# Shaping an antibody against a DRTGG domain protein

Our target was the DRTGG domain protein from Desulfococcus: MKISRIQELLEARYLTGEAFQDRSIWSACGGELVAEILKSADKDCVLLTGLTTSEVVRLGIIAEVGCIVFVRGRRVDRGVIDAAAECRLPLLSTSLPLFVACGQLYMDGLRGFAESW

We began with this antibody Fv, its heavy chain (HC) and light chain (LC) each numbered sequentially: VH: QVQLLESGGKLVKPGGSLRLSCAASGFTVSKYSLIWIRQAPGKGLEWISYIAGKYNGSIYADSLMGRFTISRDNAKNSLYLQMNSLRTEDTAVYYCARVERIRTPGISKSLIIDHWGQGTLVTVSS VL: DIVMTQSPLSLPVTPGEPASISCRSSQSLLYDGYYDLVEWYLQKPGQSPQLLIYLVSKRYSGVPDRFSGSGSGTDFTLKISRVEAEDAGVYYCMQIIVATMTFGGGTKVEIK

A model of the two together, with the target as the first chain:
């Protein structure tokens, strides 16, 4: 699933990284806790979260996620957006709640990483 | 046969710049996360920066962000650290190191530092 | 940021005797009992550091079974059941949970 399809399904907006909209996403991870994101996020996943801190961007870089989707239309500080832009990490924003956003991607065929069951 | 070899450490005046190199062999740098760690003489270990394998995302220790830049050249299988505006407190042995992902079924995912270079000495003195 | 505080700073040990090294974090590293990401490294004199223990208590490949790690939350311990001459060096604890790596200040183990 490409980031452009994720953007369409979630009616999301690019905060940065629209140039990478053709990047392929192979799994999804939703989380609201730093420790859960560390365990669940994996290479080439979409990370869906309500956490908008610079720590989340750092976690996404470490886990090598494909993009991050911020849920519930949460405001994201410019410093967080700029940090992700420097690292070529796409950030998107959706008004959808976390469960609904994960559900939309699940219904379109995206799954969690198989090793993490 | 995983090896990491740092080079480029030398004496530099305060305010100067220096680029350190780390040549990797026995593995492909684009497949691993890599880090720089330094150790001031007689002091402990200090993490400096981290670069992710796939998307080249970089993270820096808060106190050093803006003066140092980590980068990788996949064609040369090498890691670099560009150091600018050097200060006497930057005097240290600089190590490059490889980060490996270990998954323990049913418990956790962890990041370990499994291979370290020999280090290269940077001295910042007038 | 998380601060990792080690004690003692220096530990003289007679060969064959046990040794115990403490590491305390400035905040809990435990998230529901599954997220203690604490590691121990040894730097022998004149050498680069090497991994001993990861995930609080797991020995890395090739590490002798006289080394053991334990702890949770804020308090972590490395034990050496019978110290040998080659165990001399500086031991560092390290955490990685908060998207950065933080080392303890080190514990120098000296063989008498």
């Amino acid at each position: 699933m490409k980031i452009s399809r994720i953007q369409e399904l979630l009616e999301a907006r690019y905060l940065t990284g629209e140039a990478f909209q053709d990047r392929s996403i192979w799994s999804a991870c939703g989380g609201e806790l730093v420790a859960e994101i560390l365990k669940s996020a994996d290479k080439d996943c979409v990370l869906l979260t309500g956490l908008t801190t610079s720590e989340v961007v750092r976690l996404g870089i470490i886990a090598e996620v494909g993009c991050i989707v911020f849920v519930r239309g949460r405001r994201v500080d410019r410093g967080v957006i700029d940090a992700a832009a420097e690292c070529r990490l796409p950030l998107l924003s959706t008004s959808l709640p976390l469960f609904v956003a994960c559900g939309q991607l699940y219904m379109d065929g995206l799954r969690g990483f198989a090793e993490s069951w | 046969q995983v090896q990491l070899l740092e080079s480029g450490g030398k004496l530099v005046k305060p305010g100067g710049s220096l680029r350190l190199s780390c040549a990797a062999s026995g593995f492909t740098v684009s497949k691993y996360s890599l880090i720089w760690i330094r150790q001031a003489p007689g002091k402990g270990l200090e993490w400096i920066s981290y670069i992710a394998g796939k998307y080249n995302g970089s993270i820096y220790a808060d106190s050093l962000m803006g003066r140092f830049t980590i980068s990788r050249d996949n064609a040369k299988n090498s890691l670099y650290l560009q150091m600018n505006s050097l200060r006497t407190e930057d005097t240290a042995v600089y190590y490059c190191a490889r980060v490996e992902r270990i998954r323990t079924p049913g418990i956790s995912k962890s990041l370990i530092i499994d291979h370290w270079g020999q280090g290269t000495l940077v001295t910042v003195s007038s | 940021d998380i601060v990792m505080t080690q004690s003692p700073l220096s530990l003289p040990v007679t060969p064959g005797e046990p040794a115990s090294i403490s590491c305390r974090s400035s905040q809990s590293l435990l998230y529901d009992g599954y997220y203690d990401l604490v590691e121990w490294y040894l730097q022998k004199p004149g050498q680069s550091p090497q991994l001993l223990i990861y995930l609080v208590s797991k020995r890395y490949s090739g590490v002798p079974d006289r080394f053991s790690g334990s702890g949770s939350g804020t308090d972590f311990t490395l034990k050496i059941s019978r110290v040998e001459a080659e165990d001399a060096g500086v031991y560092y604890c390290m955490q990685i949970i908060v998207a950065t790596m933080t080392f303890g200040g080190g514990t120098k183990v000296e063989i008498k």

Every structure and outcome here came from computational prediction, and none was measured in an assay.

## The heavy-chain CDR2 loop and its surroundings

The first design changed HC Ser58 to Arg and HC Ile59 to Gly in CDR2, and HC Ile107 to Leu in CDR3. It was a far poorer predicted binder than the start, which remained the incumbent, our best so far. HC Ile59 had rested against Arg58, Ile61 and Ile62 on a target helix; now the antibody could not be placed reliably. Stripping away that hydrophobic side chain was a plausible cause, though the other mutations may have contributed.

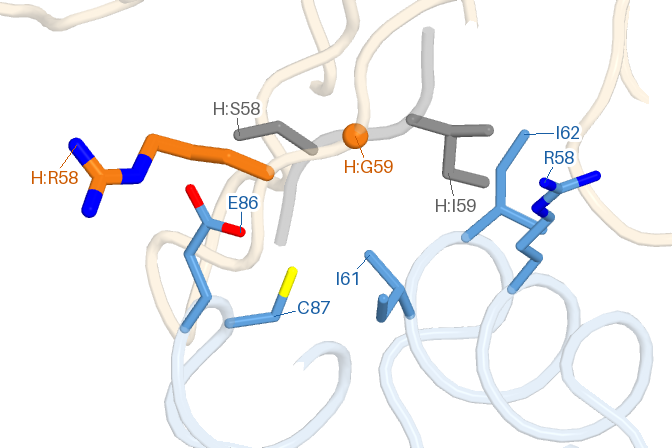
HC Ile59 to Gly and HC Ser58 to Arg near target Arg58, Ile61 and Ile62, with old side chains gray, new ones orange and target residues blue. Each close-up shows one of several predicted models, with close polar atoms joined by dashes; the text follows the consensus of the predictions, so the two can differ.

Next came HC Lys54 to Arg in CDR2 and HC Gly106 to Asp in CDR3. This gave a better predicted binder, and both mutations entered the incumbent. The arginine preserved the lysine's salt bridge to target Asp44, backbone hydrogen bond to target Glu64 and contact with target Lys43, and it also packed against both acids. Its broader charged tip probably suited this acidic patch. HC position 106 made no lasting contact either way, but was not tested separately.

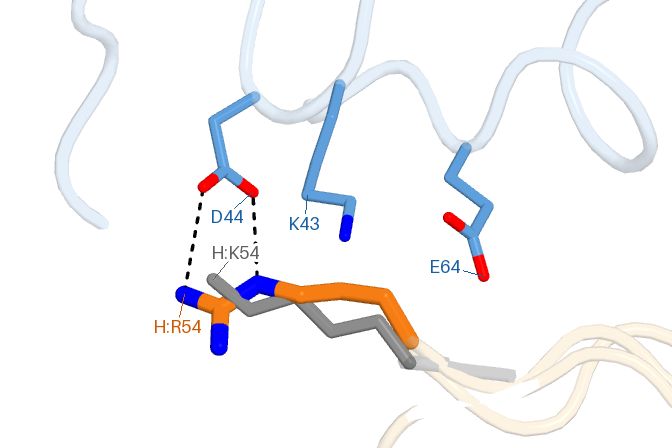
HC Lys54 to Arg beside target Lys43, Asp44 and Glu64.

Changing HC Arg54 to Phe, along with LC Ala99 to Val in CDR3, produced a much poorer predicted binder than the incumbent. No dependable complex emerged. Phenylalanine could not have kept the salt bridge to target Asp44, and valine may have crowded target Arg58 and Ile62, where the alanine had nestled.

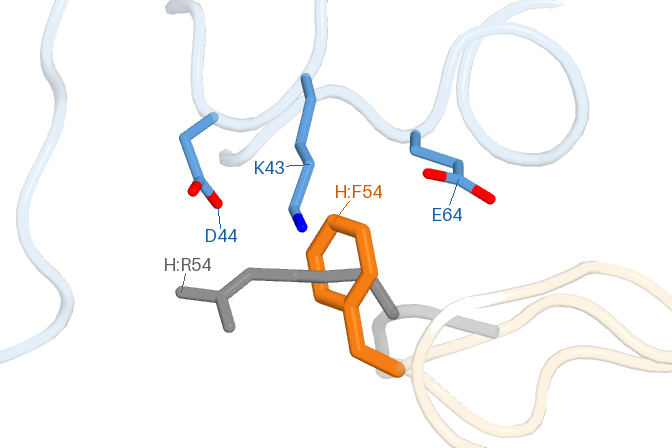
HC Arg54 to Phe beside target Lys43, Asp44 and Glu64.

Then we had HC Tyr55 to Thr in CDR2 and LC Tyr31 to Arg in CDR1. The result was a poorer predicted binder, so the incumbent stayed. HC Tyr55 had lain across target Arg23, Glu64, Val65 and Gly66 and hydrogen-bonded to target Asp44. Threonine reached only the glutamate, and neighboring HC Arg54 lost packing too. LC Arg31 kept contact with target Ala35, adding target Val34 and a salt bridge to target Glu55, apparently too little to compensate.

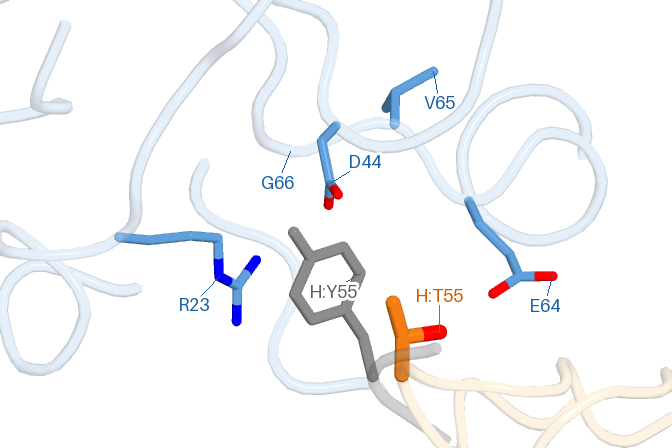
HC Tyr55 to Thr among target Arg23, Asp44, Glu64, Val65 and Gly66.

## The CDR3 loops and the target helix from Glu55 to Ala63

With LC Val98 to Leu and LC Ala99 to Gly, both in CDR3, we obtained a better predicted binder and a new incumbent. Valine had only grazed target Glu55, whereas leucine settled against target Glu55, Arg58 and Leu59. Glycine gave up most of the alanine's contact, while LC Thr100 gained a hydrogen bond to target Arg58. Leucine's longer reach may have helped, perhaps with glycine letting the loop adjust.

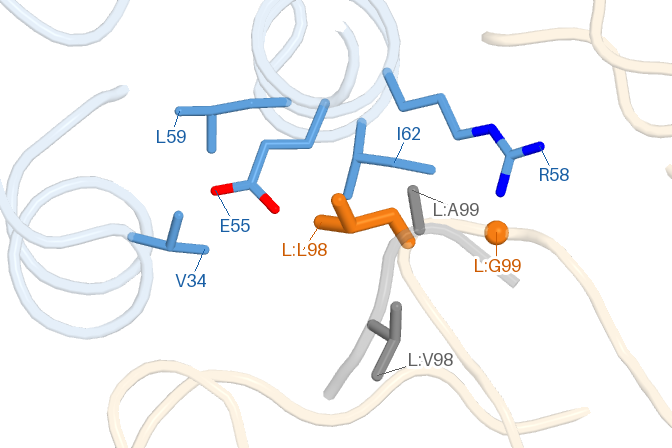
LC Val98 to Leu and LC Ala99 to Gly near target Glu55, Arg58, Leu59 and Ile62.

The following design paired HC Ala52 to Arg in CDR2 with LC Tyr34 to Leu in CDR1. A far poorer predicted binder, it was set aside, and its position on the target was uncertain. HC Ala52 had sat against target Ile61, while LC Tyr34 had no consistent partner. The likelier trouble was therefore a long, charged side chain in a space suited to a methyl group.

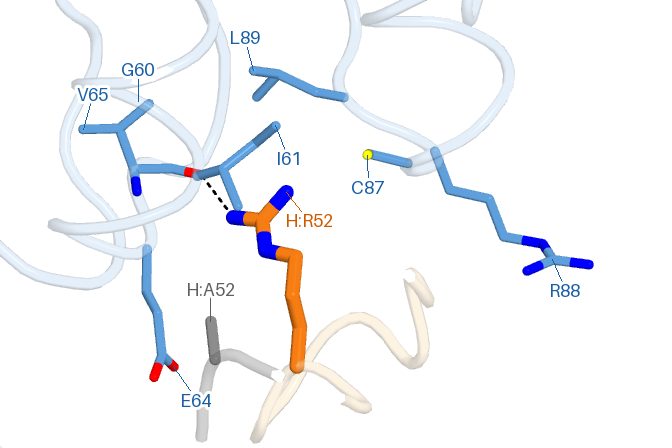
HC Ala52 to Arg near target Ile61, Glu64 and Cys87.

HC Tyr55 to Asn, LC Gly99 to Ser and LC Thr100 to Leu together made a much poorer predicted binder than the incumbent. Asparagine lost the tyrosine's contacts and merely brushed target Cys87 and Arg88. LC Ser99 had no stable contact, and LC Leu100 traded the hydrogen bond to target Arg58 for packing against target Ile62. Despite new hydrogen bonds elsewhere, HC Arg54 approached the like-charged target Arg23, and LC Leu98 left target Arg58, suggesting that the whole interface had shifted.

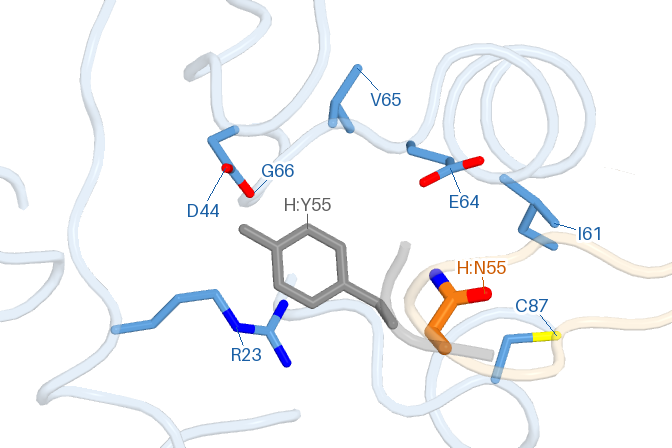
HC Tyr55 to Asn with target Arg23, Asp44, Glu64 and Cys87.

In heavy-chain CDR3, HC Pro105 to Ala and HC Ser108 to Thr yielded about as good a predicted binder as the incumbent, and were not retained. Neither position engaged the target consistently before or after, which fitted that result. Elsewhere, HC Ala52 gained packing against target Glu64 while HC Arg54 lost it against target Asp44.

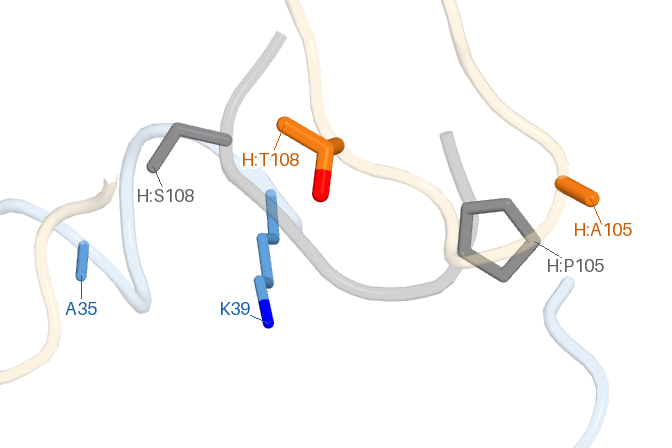
HC Pro105 to Ala and HC Ser108 to Thr, shown with target Ala35 and Lys39.

Both CDR3 loops changed next: HC Ile107 to Gly, LC Ile97 to Arg and LC Thr100 to Leu. This was a better predicted binder, and all three mutations carried forward. LC Ile97 had lacked a regular partner, but arginine formed a salt bridge with target Glu55. LC Leu100 leaned on target Arg58 in place of the earlier hydrogen bond, and LC Leu98 gained a backbone hydrogen bond to that same arginine. HC position 107 still only skimmed target Lys39, while HC Lys109 gained a hydrogen bond to the backbone of target Leu38. These gains seemingly outweighed HC Arg54's lost packing against target Asp44, although no mutation could be credited alone.

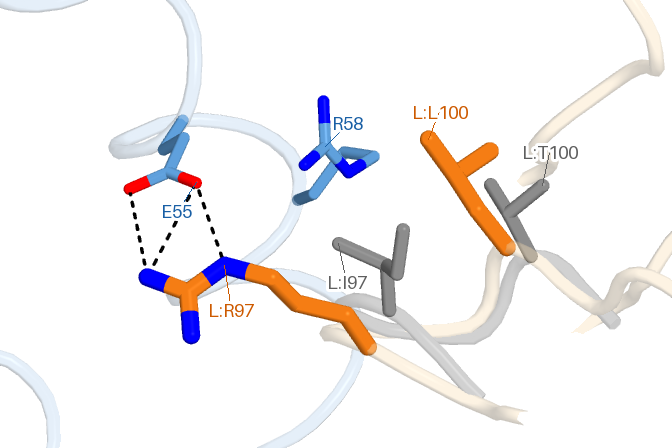
LC Thr100 to Leu and LC Ile97 to Arg beside target Glu55 and Arg58.

## Around target Arg23, Asp44 and Ala35

Back in CDR2, HC Tyr55 to Arg and HC Asn56 to Gly gave a poorer predicted binder than the new incumbent. Arginine made a salt bridge to target Asp44 and a backbone hydrogen bond to target Arg88, but lost the ring's contact with target Val65 and Gly66 and placed positive charge beside target Arg23. Repulsion and lost packing may have outweighed the new bonds. HC position 56 stayed uninvolved, while HC Gly53 lost its backbone hydrogen bond to target Glu64.

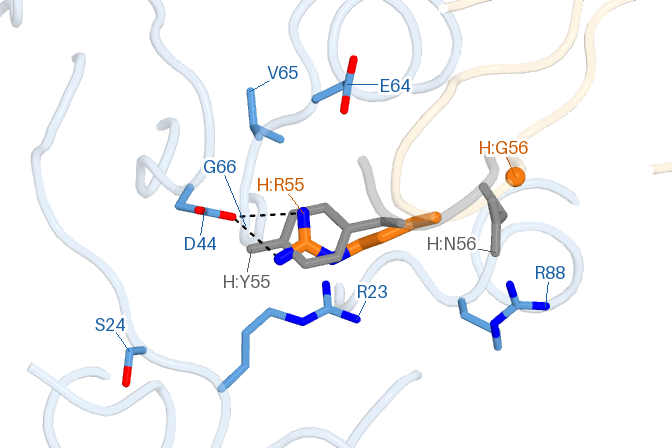
HC Tyr55 to Arg and HC Asn56 to Gly near target Arg23, Asp44 and Arg88.

Another design combined HC Ala52 to Ser with LC Tyr35 to Phe and LC Val38 to Leu, the latter two in CDR1. It came out a far poorer predicted binder and was dropped. The contacts did not explain why: serine packed against target Glu64 and phenylalanine against target Ala35 and Leu38, where their predecessors had made only glancing contact. LC position 38 remained disengaged.

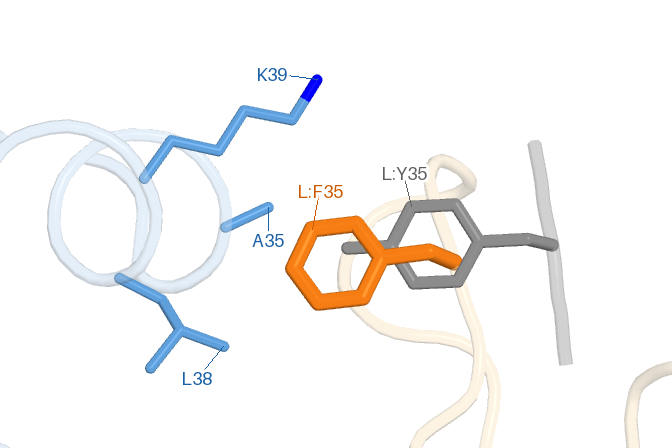
LC Tyr35 to Phe beside target Ala35, Leu38 and Lys39.

When HC Ala52 to Ser came with HC Tyr55 to Arg and HC Ser58 to Thr, the incumbent remained the far better predicted binder. HC positions 52 and 58 kept their faint contacts around target Ile61. HC Arg55 again paired with target Asp44 while pressing close to target Arg23 and abandoning target Val65 and Gly66. A new salt bridge from HC Arg54 to target Glu64 did not rescue the design.

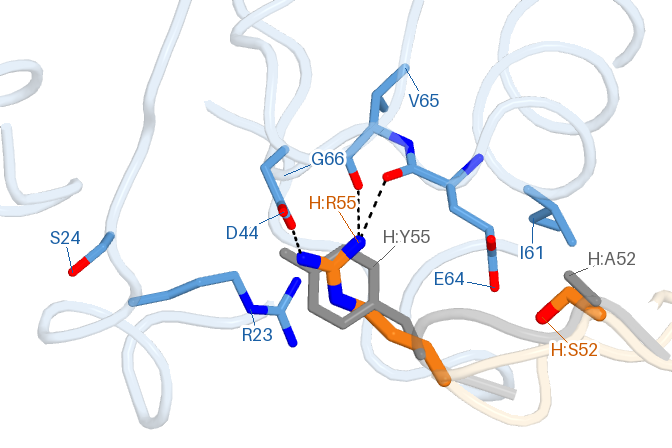
HC Tyr55 to Arg and HC Ala52 to Ser among target Arg23, Asp44, Ile61 and Glu64.

What about just HC Ala52 to Ser and HC Tyr55 to Arg? That too was a far poorer predicted binder than the incumbent, so the loss had not required HC Thr58. The arginine again lay by target Arg23 and Asp44, with a backbone hydrogen bond to target Arg88. Serine, like alanine, hardly met target Ile61 and Glu64. Since every design containing HC Ser52 had fallen sharply, its hydroxyl may have been costly, though the contacts showed no clear reason.

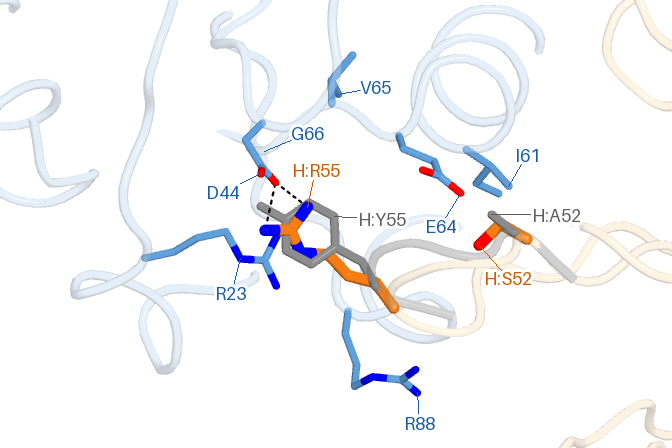
HC Tyr55 to Arg and HC Ala52 to Ser with target Arg23, Asp44, Ile61 and Arg88.

Pairing HC Tyr55 to Arg with LC Tyr35 to Phe left us with a poorer predicted binder, and the incumbent stood. The arginine repeated its mix of attraction to target Asp44 and likely repulsion from target Arg23, while phenylalanine lost the light touch on target Ala35. Also gone were HC Arg54's backbone hydrogen bond to target Glu64 and LC Arg97's salt bridge to target Glu55.

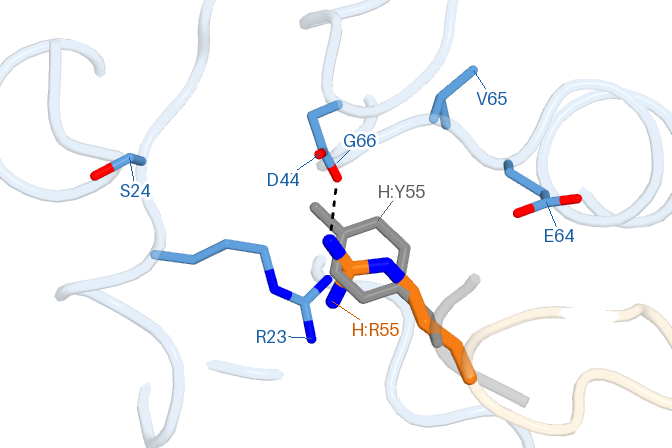
HC Tyr55 to Arg among target Arg23, Asp44, Val65 and Gly66.

## The interface as a whole

The best design carried HC Lys54 to Arg, HC Gly106 to Asp, HC Ile107 to Gly, LC Ile97 to Arg, LC Val98 to Leu, LC Ala99 to Gly and LC Thr100 to Leu. It was a far better predicted binder than the start, with a confidently modeled interface.

Its sequence was: VH: QVQLLESGGKLVKPGGSLRLSCAASGFTVSKYSLIWIRQAPGKGLEWISYIAGRYNGSIYADSLMGRFTISRDNAKNSLYLQMNSLRTEDTAVYYCARVERIRTPDGSKSLIIDHWGQGTLVTVSS VL: DIVMTQSPLSLPVTPGEPASISCRSSQSLLYDGYYDLVEWYLQKPGQSPQLLIYLVSKRYSGVPDRFSGSGSGTDFTLKISRVEAEDAGVYYCMQIRLGLMTFGGGTKVEIK

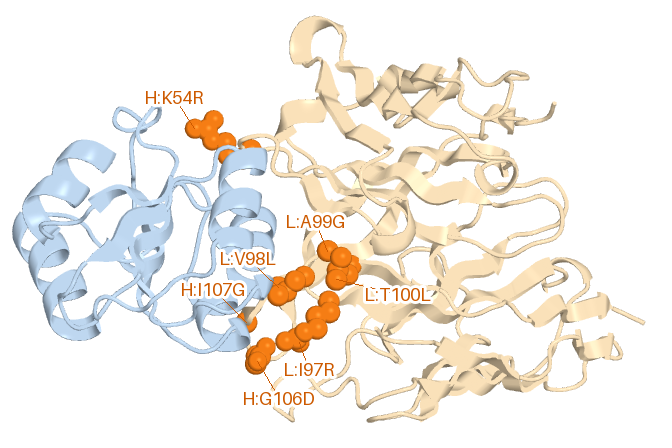
The final complex, with the target pale blue, the binder pale orange and side chains differing from the start as orange spheres.

So what did this target want? Along its helix bearing Arg58, Leu59, Ile61 and Ile62, the predictions favored nonpolar and aromatic cover from HC Tyr50, HC Ile59, HC Leu111, LC Leu98 and LC Leu100. They favored positive charge opposite the acids, with HC Arg54 at target Asp44 and Glu64, and LC Arg97 at target Glu55. HC Arg101 and HC Lys109 supplied hydrogen bonds to the target backbone. At HC position 55 they favored tyrosine, offering both a ring for packing and a hydroxyl for target Asp44.

The predictions argued against shrinking HC Tyr55 or making it positive beside target Arg23, enlarging HC Ala52, replacing HC Arg54 with a nonpolar ring, and removing the side chain of HC Ile59. Because mutations always came in groups, these preferences remained inferences, best supported at HC positions 52 and 55.